The target was a phage gp6-like head-tail connector protein from Erysipelotrichales.

Target sequence: MDNMAKLTILKNNLQMLNNTNDEYLDSLLEQAESLMKREGIQNDETMDYHMAQIDYAAFLFRKRANLEAPFPDHLRWELNNLLFSQKAR

Starting nanobody (VHH) binder, numbered sequentially along the chain: EVQLVESGGRLVRTGGSLRLSCAASGRISSNYLRGWFRQAPGKEREVVAAIRLGDGRSWHADFVKGRFTISRDNAKNTVYLQMNSLKPEDTAVYYCAAVLGFGYGSGKEYWGQGTQVTVSS

Modelled complex:
């Protein structure tokens, strides 16, 4: 999935109708990938990975607007599944 | 050191059921994910199901949803895989593993030696 497709899905998740935040949202996608890599999740170019990255970026966006935002259960589920599944040999 | 030992793999007919067990020789932290992988001949190893010991949350790969159920017995340090409606494509060596969950940093991984499940036509 290319960066334009990721940005489109992310903007839809955040209900954004314009391009005002595009540069910031791109930086959140990069931050999400970095945080996932730090915890041992590699970008394997799968749809599951890209969807988790997008959901993580959406969380980062919401958290900075609301510092009290809890880590979503569905995101933890996606990340745990990726982490465990990538231990395959 | 903690060891994981699988048991329960055998030959069954299509449509049959099996329960696999994965016993740990010692206590594993509740922040670990426990679960099952399988590897069929000539195929890559793939995740089957996983469960988090602390809260019992579980998930299953799409290809086994509705047929396989992972469960735990923390008192026995054991994780189970109930396999129903078995198909020939479920034929594989099944491995259990224990891995720290997301957000807890890095830690030791534990792997069993595998148990063979064979599903005949």

All structures and outcomes here were computed, and none was confirmed by experiment.

The first mutant carried R34M in the binder's CDR1, where the arginine only grazed target F84. This substitution yielded a binder predicted to be tighter, and it became the template, the best design so far and the base for further substitutions. M34 was just as marginal a neighbor of F84, while binder R57 lost its salt bridge to target D73 and binder W59 its hydrogen bond to target N81. The contacts did not explain the gain.

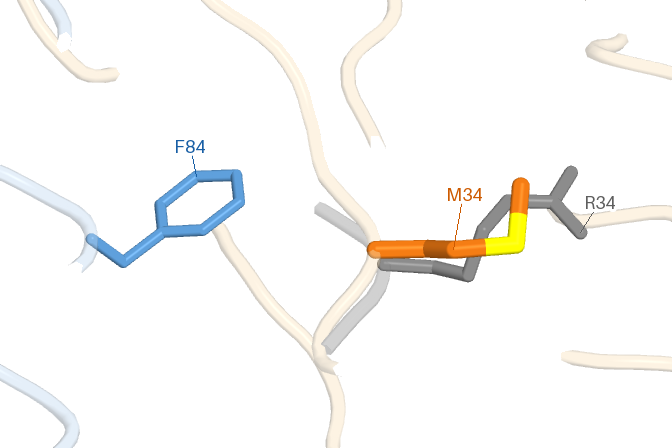
R34M beside target F84, with the old side chain in gray, the new one in orange and the target residue in blue. In every panel, a dashed line is a polar contact in that particular model; the text counts only contacts that most of the models share.

Y104H changed a CDR3 tyrosine that lay at the fringe of target E39 and R76. With histidine included, the binder was predicted to track the template closely, and the substitution was not kept. H104 retained only a faint contact with E39, suggesting that the tyrosine's approach to R76 had contributed little.

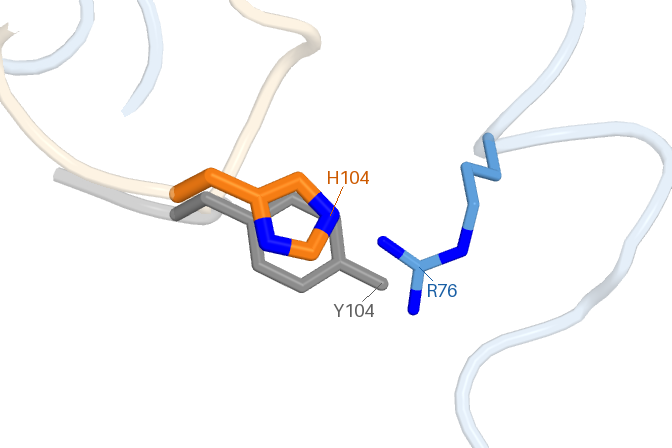
Y104H shown with target R76.

S58E/Y104F removed the hydroxyl from the same tyrosine and replaced a CDR2 serine that brushed target W77. For this mutant, computed affinity stayed level, and the template was unchanged. Both new residues kept the light contacts of the old ones, so the added charge and the missing hydroxyl probably lay too far out to matter.

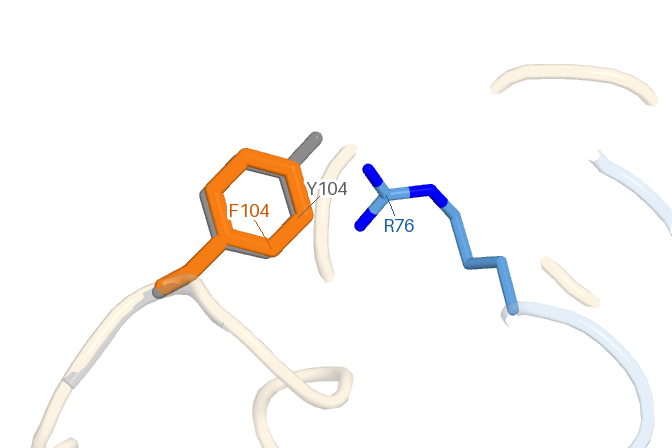
Y104F shown with target R76.

A50L enlarged a CDR2 alanine that rested against target F84. Applied to the template, it yielded a far looser binder in the prediction and was discarded. The mutant could not be placed reliably on the target. A likely reason was that alanine's methyl group already filled the space beside the phenyl ring, leaving no room for leucine.

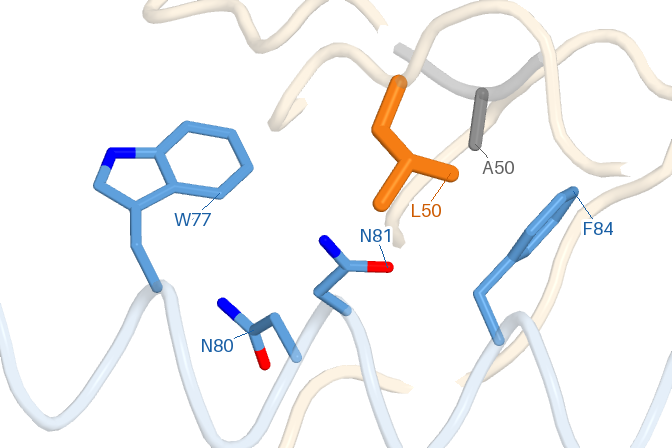
A50L among target W77, N80, N81 and F84.

Y104L put an aliphatic side chain in place of the CDR3 ring that skirted target E39 and R76. With leucine there, the binder was expected to match the template, which was retained. L104 just reached E39. Elsewhere, binder R52 exchanged its closeness to target R76 for a salt bridge with target D73 and contact with target W77, without net benefit. The tolerance of histidine, phenylalanine and leucine suggested that position 104 carried little of the interface.

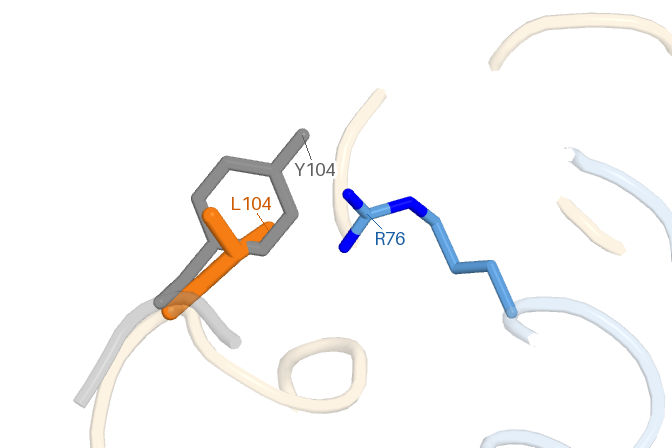
Y104L shown with target R76.

G35L added a side chain to a CDR1 glycine that lay just within reach of target F84. Predicted affinity fell sharply relative to the template, and glycine stayed. No dependable model of the complex emerged. Glycine's sparse contact may have hidden its real role, since the absence of a side chain can leave the hollow that a target ring occupies.

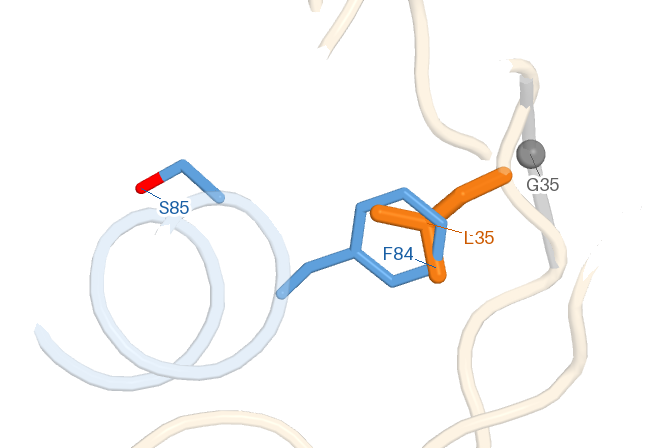
G35L laid onto the template's pose, with target F84 and S85.

V99Y replaced a CDR3 valine that sat against target F84 and K87. The substitution yielded a binder modelled as much looser and was dropped. Its position on the target was too uncertain for contacts to be read. Tyrosine was plausibly too large for a spot where compact valine fitted alongside F84.

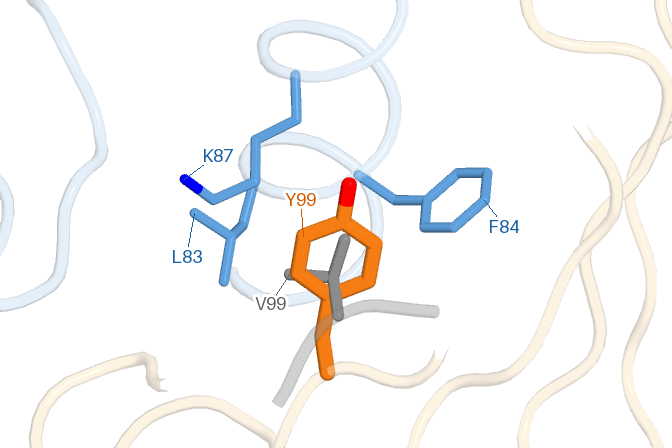
V99Y beside target L83, F84 and K87.

A97I altered a CDR3 alanine in only glancing contact with target F84. With isoleucine included, the binder was predicted to underperform the template by a wide margin, so alanine remained. I97 did press against target F84 and K87, and binder G107 gained a backbone hydrogen bond to K87, but binder V47 lost contact with target S85. Binder R52 also moved clear of target R76. The extra bulk may have shifted how the target helix was seated, at a cost the new contacts could not repay.

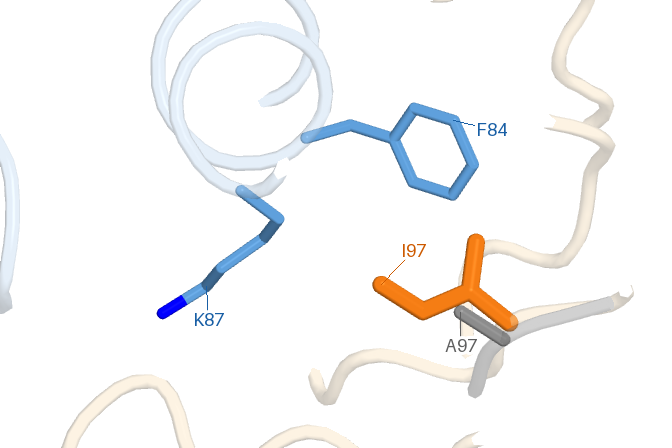
A97I beside target F84 and K87.

R52D reversed the charge of a CDR2 arginine that stood close to the likewise positive target R76. For this mutant, predicted affinity rose, and it became the template, now carrying R34M/R52D. D52 itself only skimmed target N80, but binder W59 settled against N80 and binder A97 against target F84. Removing the repulsion probably let the neighboring surfaces fit more closely.

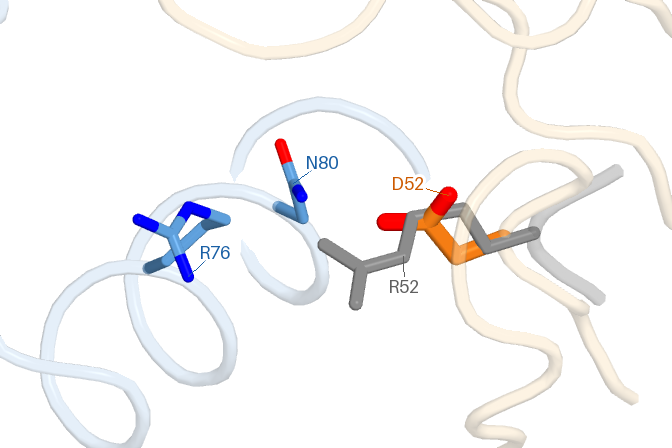
R52D with target R76 and N80.

R57S/F102R changed two loops at once. In the template's model, R57 in CDR2 lay against target D73 and W77, with a salt bridge to D73 once more and a hydrogen bond to its backbone. F102 in CDR3 nestled among target E39, I41, Y56, F71 and L79 and made a backbone hydrogen bond to target N80. The pair yielded a far looser predicted binder and was rejected. No trustworthy bound arrangement was found. Placing a charge in a largely hydrophobic pocket could have been costly, as could losing the R57 contacts, and the two effects could not be separated.

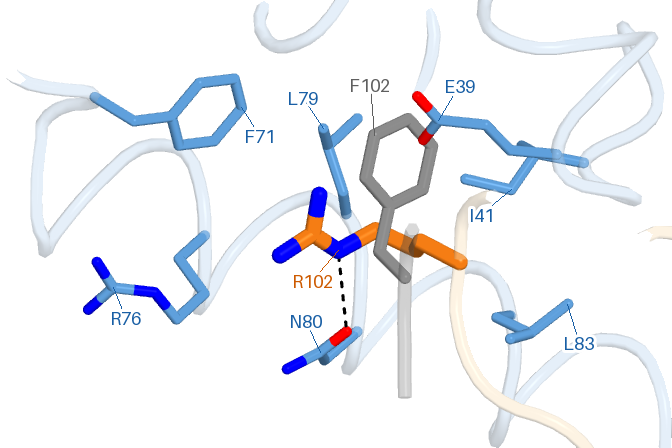
F102R among target E39, I41, F71, R76, L79, N80 and L83.

V99E put an acid in place of the CDR3 valine, which now touched target L83, F84 and K87. With glutamate included, the binder was expected to underperform the template, and valine was kept. E99 still contacted F84 and K87, adding a hydrogen bond to the F84 backbone and a salt bridge to K87, but binder E109 lost its own bridge to that lysine. The mutant seemed to trade one ion pair for another while paying to bring a charge into nonpolar surroundings.

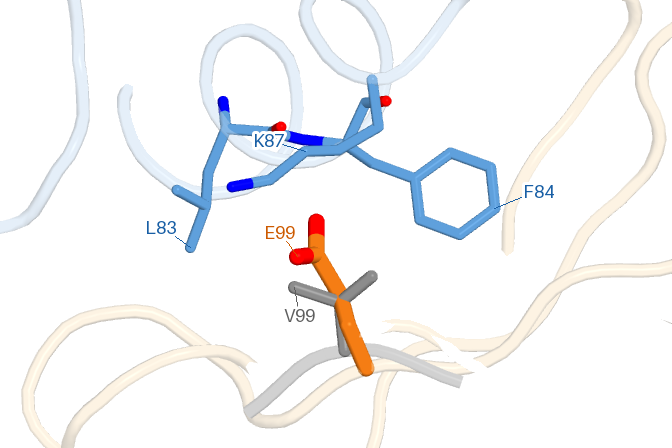
V99E beside target L83, F84 and K87.

W59S shrank a CDR2 tryptophan that lay across target W77, N80 and N81. Modelled affinity stayed level, and the template kept its tryptophan. S59 still touched W77 and formed a hydrogen bond to N81, while binder L33 lost contact with target F84. The polar bond may have offset the lost packing, and the large ring appeared dispensable.

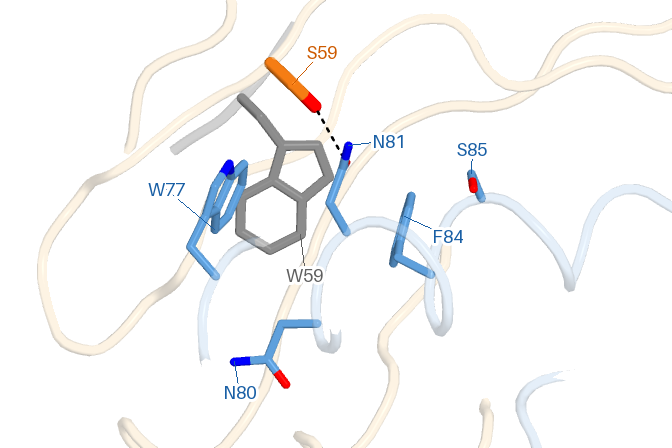
W59S with target W77, N80, N81, F84 and S85.

M34V/L100M exchanged a CDR1 residue at the edge of target F84 and a CDR3 residue at the edge of target L83. Together they yielded a binder predicted to be equivalent to the template and were not carried forward. Both new side chains remained peripheral. Binder W59, A97 and V99 lost their packing against target N80, F84 and L83 respectively, and the contacts did not explain why this came at no evident cost.

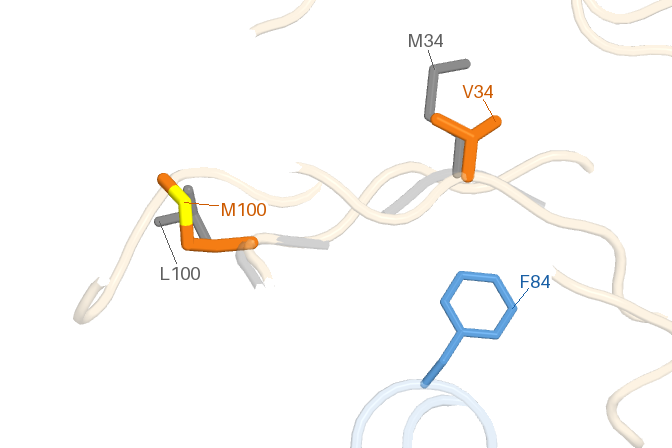
M34V/L100M shown with target F84.

S106F placed a ring at a CDR3 serine that lightly touched target R38 and E39. With phenylalanine included, the binder was predicted to track the template, so serine stayed. F106 engaged those residues no more closely, while binder V99 lost contact with target L83 and binder G103 its backbone hydrogen bond to E39. The hydrophobic ring probably found little to bury against these charged neighbors.

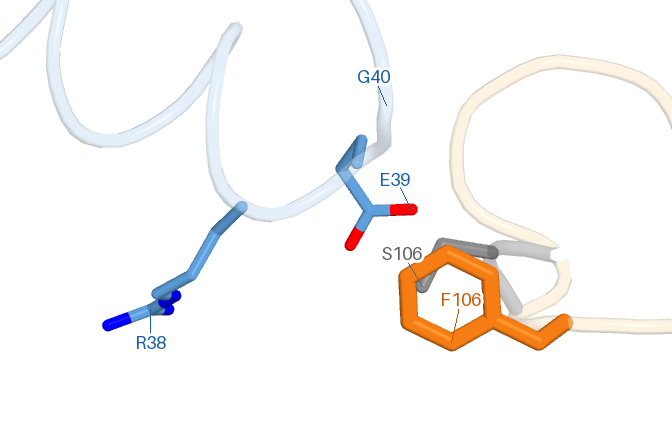
S106F beside target R38, E39 and G40.

G35M/W59H replaced both the CDR1 glycine bordering target F84 and the CDR2 tryptophan covering target W77, N80 and N81. For this mutant, computed affinity fell steeply, and the template stood. The complex could not be modelled with any certainty. Neither substitution was tested alone, but crowding at position 35 seemed the likelier cause, because leucine there had also fared badly and position 59 had accepted serine.

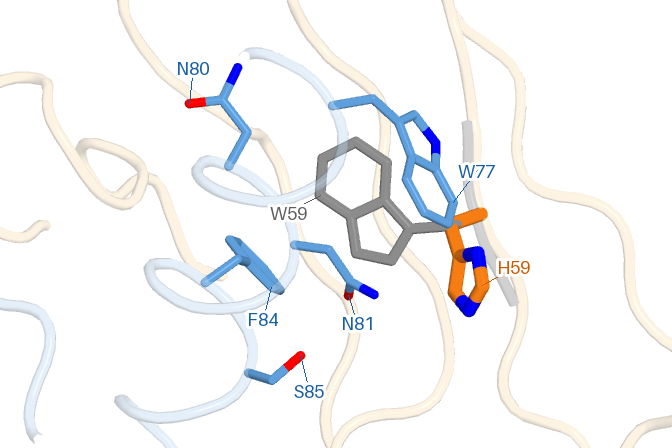
W59H laid onto the template's pose, with target W77, N80, N81, F84 and S85.

R57Y/F102I changed the CDR2 arginine that paired with target D73 and leaned on target W77, along with the CDR3 phenylalanine lodged among target E39, I41, Y56, F71 and L79. Applied to the template, the pair yielded a binder predicted to be tighter, and both substitutions were kept. Y57 lay against W77 and no longer engaged D73. I102 contacted target E39, L79, N80 and L83 and preserved the backbone hydrogen bond to N80. Binder D55 gained a salt bridge to target R76 and a hydrogen bond to W77, while binder V99 lost its packing against target L83 and K87. A better fit along the helix and the new ion pair could each have helped, but neither substitution could be credited alone.

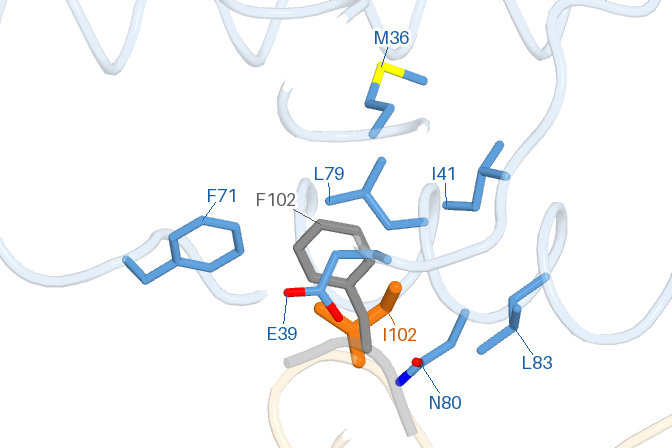
F102I among target M36, E39, I41, F71, L79, N80 and L83.

The best design overall was R34M/R52D/R57Y/F102I, which had a confidently modelled interface and was predicted to bind far better than the starting nanobody.

Its sequence: EVQLVESGGRLVRTGGSLRLSCAASGRISSNYLMGWFRQAPGKEREVVAAIDLGDGYSWHADFVKGRFTISRDNAKNTVYLQMNSLKPEDTAVYYCAAVLGIGYGSGKEYWGQGTQVTVSS

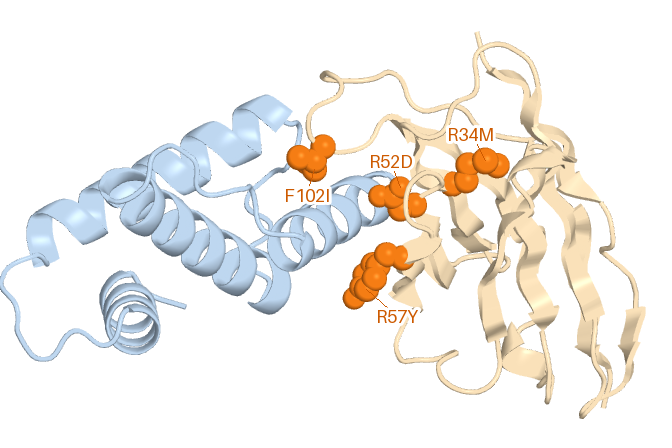
The whole final complex, with the target in pale blue, the binder in pale orange and the side chains that differ from the start as orange spheres.

Taken together, the predictions favored a binder that surrounded target F84 while leaving room for its ring. Binder L33, F37, V47, A50, A97 and V99 formed that nonpolar surface in the best design. The preferred residues were glycine at 35, alanine at 50 and 97, and compact, uncharged valine at 99, and every mutant that enlarged one of them fared worse. Nearby, binder F37, E109 and W111 held target K87, with E109 already supplying the acid that it paired with.

Around target R76, W77 and N80, the predictions favored an acidic CDR2 with an aromatic residue alongside. Binder D52 ended up hydrogen bonded to N80, D55 paired with R76, and Y57 rested on W77. In CDR3, they favored a hydrophobic residue at 102 against target L79 and L83, with backbone hydrogen bonds from binder I102 and G103 to target N80 and E39, although positions 57 and 102 were only ever changed together. Methionine was preferred to arginine at binder position 34, for no clear structural reason, while positions 58, 59, 100, 104 and 106 accepted some changes without gain. What the predictions disfavored was added bulk or charge around target F84, a positive charge facing target R76 and, less certainly, a charged side chain at binder position 102.